# A minibinder against a Bacillaceae DUF4871 domain-containing protein

Target sequence (possibly one domain of the protein): MSGCFSEETKDEKAQFVMQNDDSPSYVSEADLKNIDWEKTVTKIGTNGNNDIFGNPNKVGYVGPDLHAKKIDKWLWHFFGKAEGKLTVVAYHQETSMKKPLLTSGYTRDFSGGAMNGADATMPSNVSLPSSGKWALLVYIDEQLFDTLVISVKNKVTE

Starting binder, 65 residues: MKYYLSIVPGKDKNGNKYYMVFVDVEKNGEADAVFSYDPEKKELKLLANYKPYDDFPEVVLEKLQ

Predicted starting complex, target first:
Amino acid sequence: MSGCFSEETKDEKAQFVMQNDDSPSYVSEADLKNIDWEKTVTKIGTNGNNDIFGNPNKVGYVGPDLHAKKIDKWLWHFFGKAEGKLTVVAYHQETSMKKPLLTSGYTRDFSGGAMNGADATMPSNVSLPSSGKWALLVYIDEQLFDTLVISVKNKVTE
Amino acid sequence: MKYYLSIVPGKDKNGNKYYMVFVDVEKNGEADAVFSYDPEKKELKLLANYKPYDDFPEVVLEKLQ
Repeated sequence: MSGCFSEETKDEKAQFVMQNDDSPSYVSEADLKNIDWEKTVTKIGTNGNNDIFGNPNKVGYVGPDLHAKKIDKWLWHFFGKAEGKLTVVAYHQETSMKKPLLTSGYTRDFSGGAMNGADATMPSNVSLPSSGKWALLVYIDEQLFDTLVISVKNKVTE
Repeated sequence: MKYYLSIVPGKDKNGNKYYMVFVDVEKNGEADAVFSYDPEKKELKLLANYKPYDDFPEVVLEKLQ
């Protein structure tokens, strides 16, 4: 976000922490309040020989556990949707920060790639900035479709 | 014709190693297919396919060798 950064001179000191809520307007307080922080993702099936983690009959992914600030790749699996506009808003339990999970931004279209009972799949690069529990609010076409709770591991150090 | 591969290592819950292989033919940053590779059995399994390329399995195996 660069709205406050129009001049590089002394006029803009970025000393204060900017809590810029650039998340989509349809993320409601009810969506945040309804998060079940104890219901973390589980294995819900397989694709090939790989485990799919998520919630049954809604959304799952194949991919590694995440570490803070590390970019990884996930293959999303959608059940009951063959295409759509995917938005993933990651909500951090400890800090209440909202972040895009996808490195490309909050929203990306998906279609095709149906496999193993999933009606669609979508590859993505994913990253989150800090460890701990995050709720992934998964919207399809601006409607809350599923909420996944994951634990992000500490940043890997040398 | 060139194939751009992104290879992501992982382990399943039993500790068995696998690799996800994302194939990008057009170099547009979007995968055209995704495979799982079992390095012990040297076996590919298709996880997702967004374009009908018949030679993906051979090309992917060649690059992993």

The site on this DUF4871 protein combined nonpolar residues, including Val62, Pro64, Leu75, Met115 and Pro123, with a polar stretch from Asn47 to Asp51. The starting binder met it with four strands and adjoining loops.

All structures and outcomes here were computed by prediction, and no binding was measured. Each candidate was made from, and compared with, the best design so far, called the reference.

## Strands 3 and 4 and an adjoining loop

With leucine in place of binder Ser36, the first candidate ranked worse and was dropped. Ser36 had hydrogen-bonded to target Asn50, and the mutant could not be placed reliably. Leucine's side chain cannot form that bond and may have been too bulky.

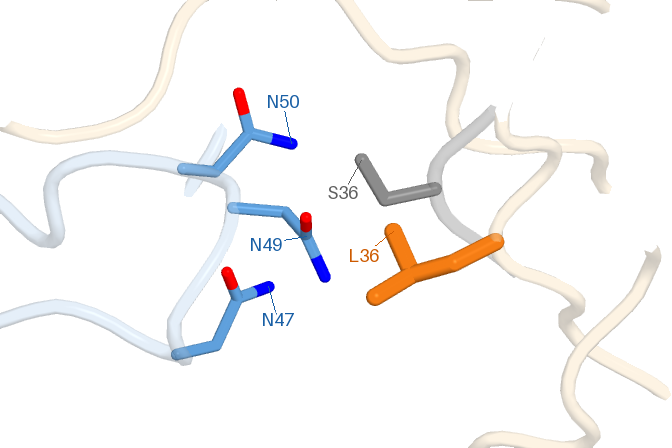
Leucine in place of binder Ser36 near target Asn47, Asn49 and Asn50, with the old side chain gray, the new one orange and target residues blue. Throughout, dashed lines are the polar contacts of just the one model drawn; the description keeps to bonds found in a majority of the models.

Tryptophan in place of binder Ala31, together with asparagine in place of Ser36, scored far below the reference. Ala31 had rested against target Pro123, and the binding mode now became uncertain. A crowded indole or altered hydrogen-bond geometry at position 36 could have been responsible.

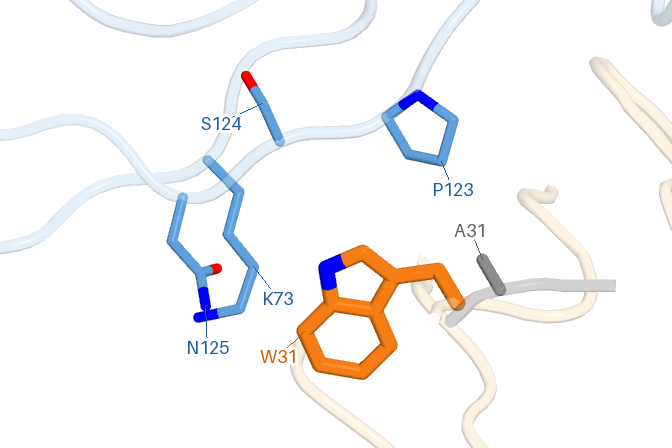
Tryptophan in place of binder Ala31, with target Lys73, Pro123, Ser124 and Asn125.

Alanine in place of binder Leu46 and isoleucine in place of Ala48 were together predicted to destabilize the complex greatly. The original residues had touched target Met115 and Leu75, respectively. No dependable pose emerged, and lost packing at one position could not be separated from crowding at the other.

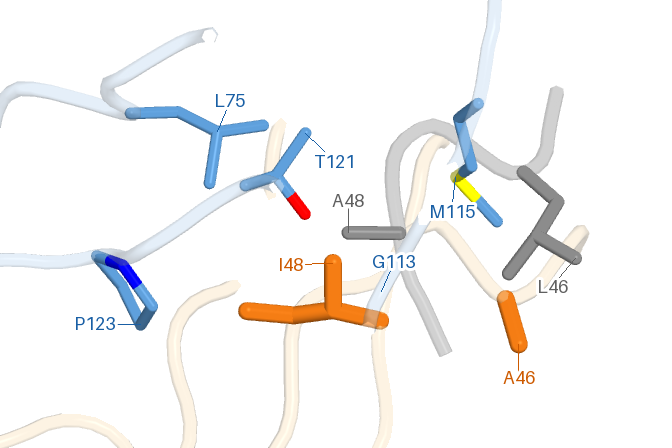
Alanine in place of binder Leu46 and isoleucine in place of Ala48, with target Leu75, Met115 and Pro123.

Isoleucine in place of binder Lys45 increased predicted affinity and was carried forward. Both side chains lay against target Gly48 and Asn49. An uncharged, less flexible residue may have covered the same surface at a lower cost in desolvation and lost motion.

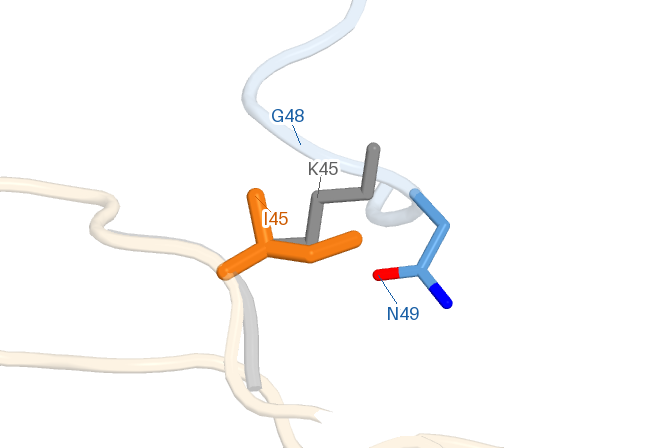
Isoleucine in place of binder Lys45, beside target Gly48 and Asn49.

## Strand 1 and its loop

Serine in place of binder Lys13 left the ranking about the same and was not adopted. Packing against target Val41 and Phe53 gave way to a backbone hydrogen bond with target Asp51, apparently an even trade.

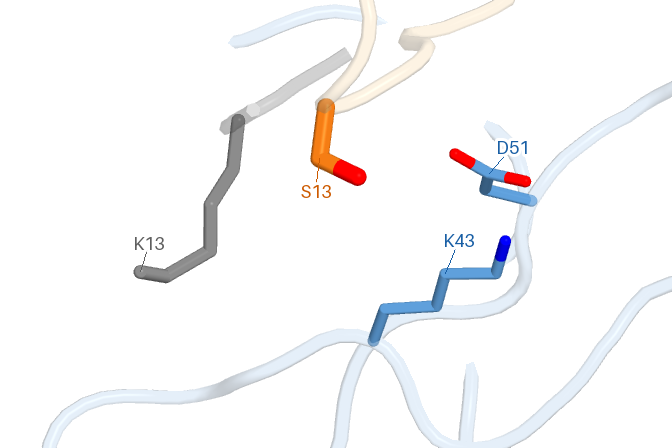
Serine in place of binder Lys13 near target Lys43 and Asp51, with the old binder superimposed on the new pose.

Glycine in place of binder Asp12 scored about level with the reference, which stood. Asp12 had touched target Phe53 while lying near the like charge of target Asp51. Glycine made no lasting contact, and binder Tyr50 lost its contact with target Gly112. Relief of repulsion may have offset the lost packing.

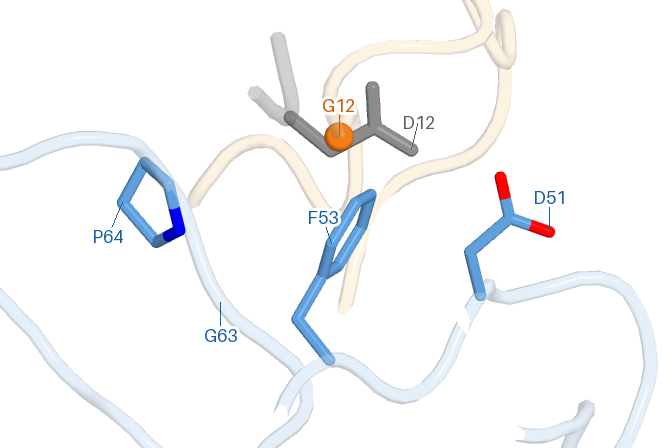
Glycine in place of binder Asp12, with target Asp51, Phe53, Gly63 and Pro64.

## Across strands 2, 3 and 4

Valine in place of binder Ser36 sharply decreased predicted affinity. The candidate had no trustworthy pose. Since valine is smaller than leucine yet also fared badly, the loss of the hydroxyl that bonded to target Asn50 seemed a likely cause, although tight space could also have mattered.

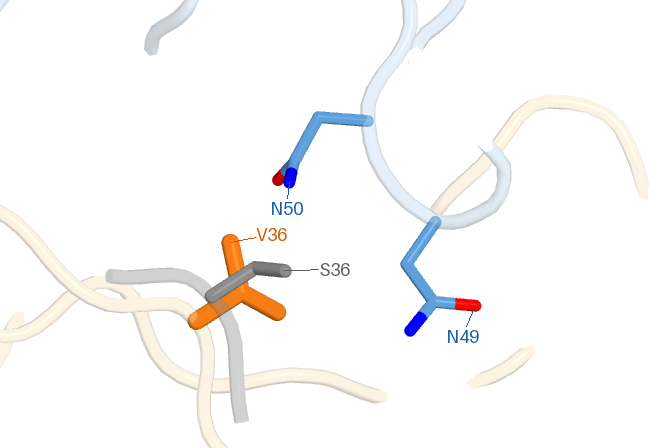
Valine in place of binder Ser36, near target Asn49 and Asn50.

The candidate with valine in place of binder Asn49 ranked better and became the reference. Both residues only grazed target Gly113, so contacts did not explain the gain. Valine's preference for β structure may have steadied strand 4.

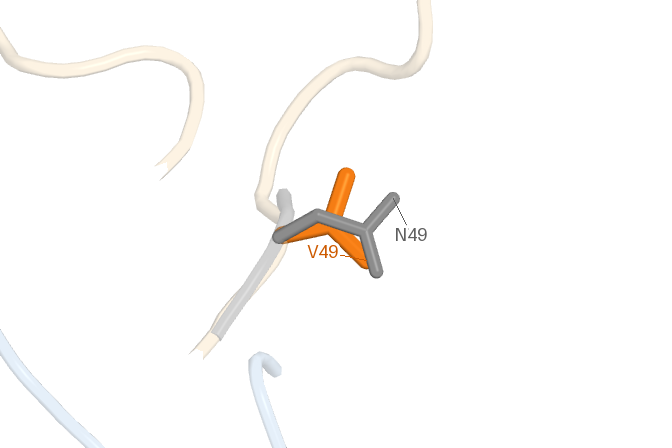
Valine in place of binder Asn49, with no target residue close enough to draw.

Serine in place of binder Asp38, combined with histidine in place of Leu47, ranked far worse. Asp38 had only brushed target Asn49, whereas Leu47 had packed against target Asn47 and Leu75 and made a backbone hydrogen bond to that asparagine. The mutant's placement was unreliable. Position 47 was the stronger suspect, but this pair could not establish that.

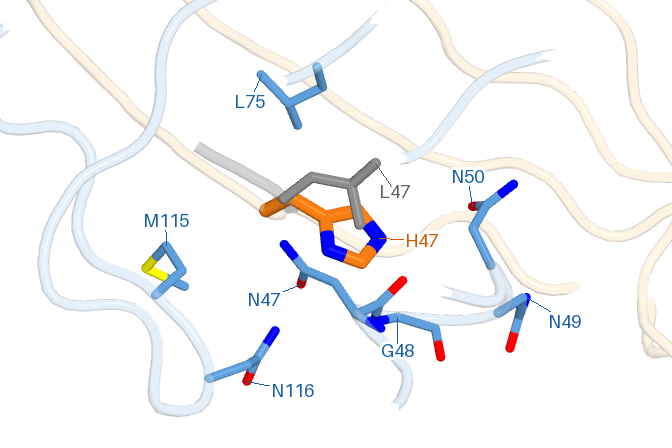
Histidine in place of binder Leu47, overlaid on the earlier design's pose, with target Asn47, Leu75 and Met115.

Alanine in place of binder Val25 was predicted to destabilize the complex. Neither residue made a persistent target contact, so the interface offered no explanation. The smaller side chain may have supported strand 2 less well within the binder's own fold.

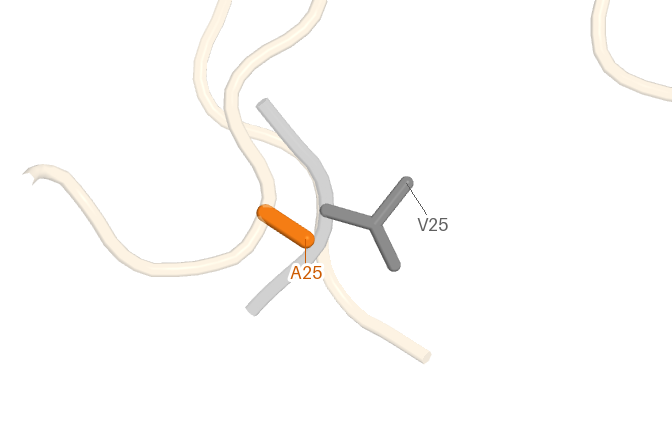
Alanine in place of binder Val25, with no target residue within drawing range.

## Around the target's polar stretch

With isoleucine in place of binder Gly10, the candidate scored above the reference and replaced it. Glycine had scarcely reached target Asn50, while isoleucine packed against target Gly63, and binder Val8 regained a contact with target Pro64. The added packing apparently outweighed a lost backbone-to-backbone hydrogen bond between binder Lys11 and target Asp51.

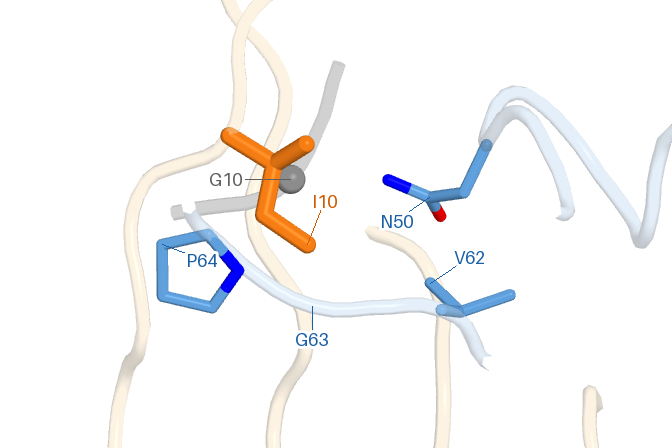
Isoleucine in place of binder Gly10, with target Asn50, Val62, Gly63 and Pro64.

Serine in place of binder Lys13, tried on this new reference, left predicted affinity essentially unchanged and was not kept. Here both residues made a backbone hydrogen bond to target Asp51, suggesting that the side chain mattered little.

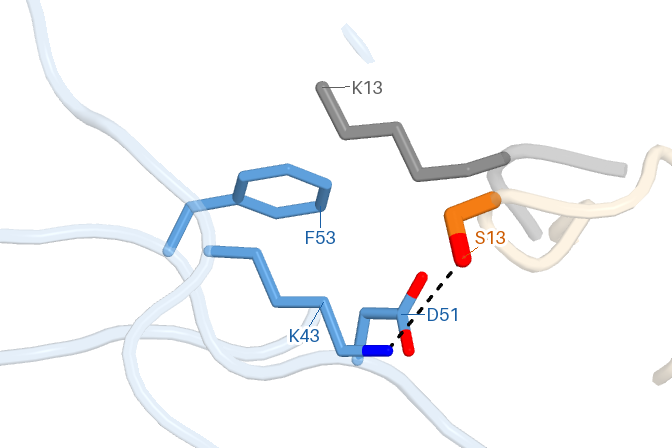
Serine in place of binder Lys13, with target Lys43, Asp51 and Phe53.

Histidine in place of binder Leu47, this time alone, scored far below the reference. Again no reliable pose was found, so this mutation was damaging even with binder Asp38 intact. The polar imidazole was probably a poor substitute for an aliphatic side chain against target Leu75, and may have disturbed the backbone bond to target Asn47.

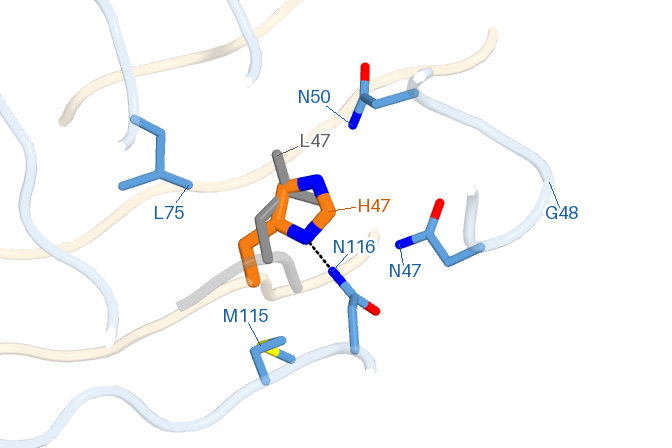
Histidine in place of binder Leu47, with target Asn47, Asn50, Leu75 and Met115.

Histidine in place of binder Tyr18 decreased predicted affinity. Tyrosine had packed against target Asn49, but the smaller ring only skimmed that residue and target Asn50. Binder Ile10 gained contacts with target Asn50 and Pro64, while binder Lys13 lost its bond to target Asp51. The gains apparently did not cover the losses.

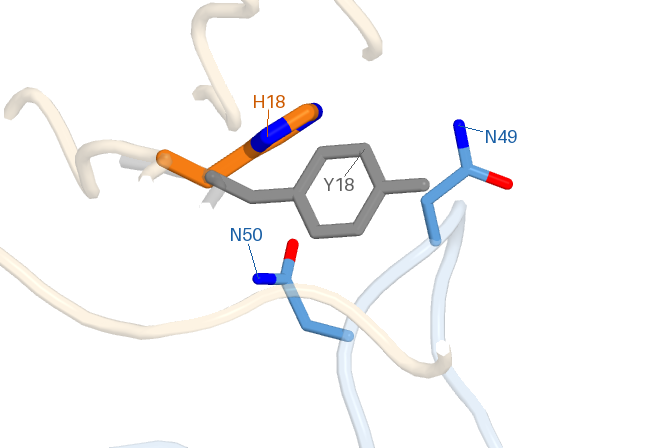
Histidine in place of binder Tyr18, beside target Asn49 and Asn50.

Serine in place of binder Lys13 and proline in place of Leu46 were together predicted to stabilize the complex, and both were kept. The contacts persisted, with position 13 bonded to target Asp51 and position 46 against target Met115. Serine alone had been neutral on the same reference, which pointed to proline or to the combination. Proline's ring may have held the backbone in a suitable shape while preserving nonpolar contact.

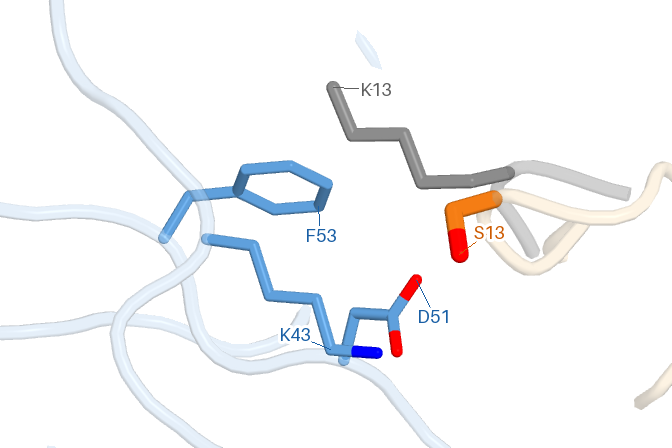
Serine in place of binder Lys13, near target Lys43, Asp51 and Phe53.

## Binder loops

Proline in place of binder Asp54 ranked about the same as the reference and was set aside. Neither residue engaged the target consistently, and any stiffening of this loop brought no evident benefit.

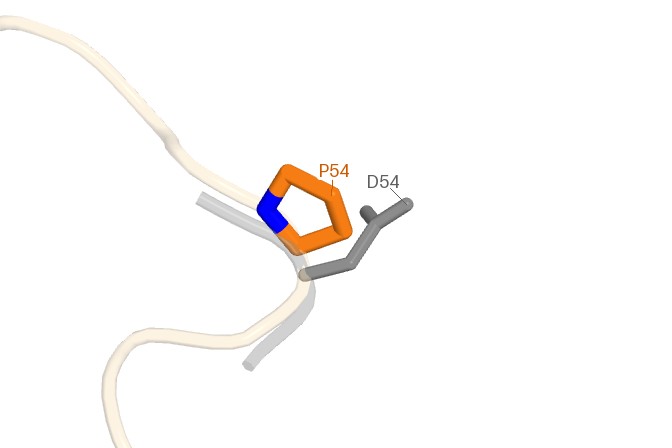
Proline in place of binder Asp54, with no target residue near enough to show.

With aspartate in place of binder Asn14, predicted affinity hardly moved, and the reference stood. This position had no stable target contact before or after, which probably left the added charge with little influence.

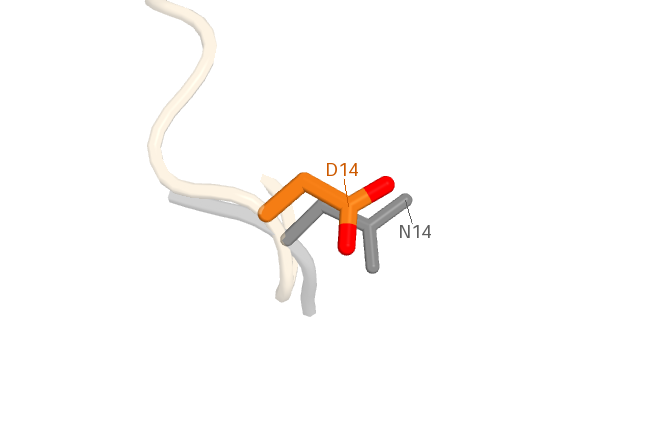
Aspartate in place of binder Asn14, with no target residue close enough to appear.

## The whole interface

The best design carried isoleucine in place of Gly10, serine in place of Lys13, isoleucine in place of Lys45, proline in place of Leu46 and valine in place of Asn49. It ranked far better than the starting binder, and its interface was predicted with confidence.

Final binder sequence: MKYYLSIVPIKDSNGNKYYMVFVDVEKNGEADAVFSYDPEKKELIPLAVYKPYDDFPEVVLEKLQ

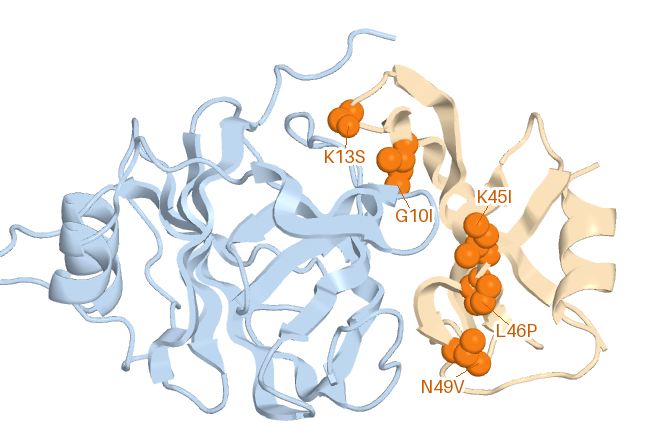
The final complex, with the target pale blue, the binder pale orange and side chains that differ from the start as orange spheres.

The predictions favored a largely nonpolar binder face. Binder Val34, Leu47 and Ala48 gathered on target Leu75, while binder Phe22, Ala31 and Tyr50 met target Pro123. Binder Val8, Ile10 and Met20 covered target Val62 to Pro64, and binder Tyr18 lay against target Asn49. Polar links completed the interface: binder Ser36 and Tyr50 hydrogen-bonded to target Asn50 and Thr121, binder Ser13 and Leu47 made backbone bonds to target Asp51 and Asn47, and binder Glu30 formed a salt bridge with target Arg108. Several of these positions were never varied.

On the binder, the predictions favored keeping a small hydroxyl side chain at 36, leucine at 47, tyrosine at 18 and valine at 25. They also favored β-branched nonpolar residues at 10, 45 and 49, and proline at 46, tested only alongside Ser13. They disfavored larger nonpolar residues at 36, histidine at 18 or 47, and alanine at 25. Enlarging Ala31 or Ala48 remained suspect, though each was tried only with another mutation. Single mutations at 12, 13, 14 and 54 made little predicted difference.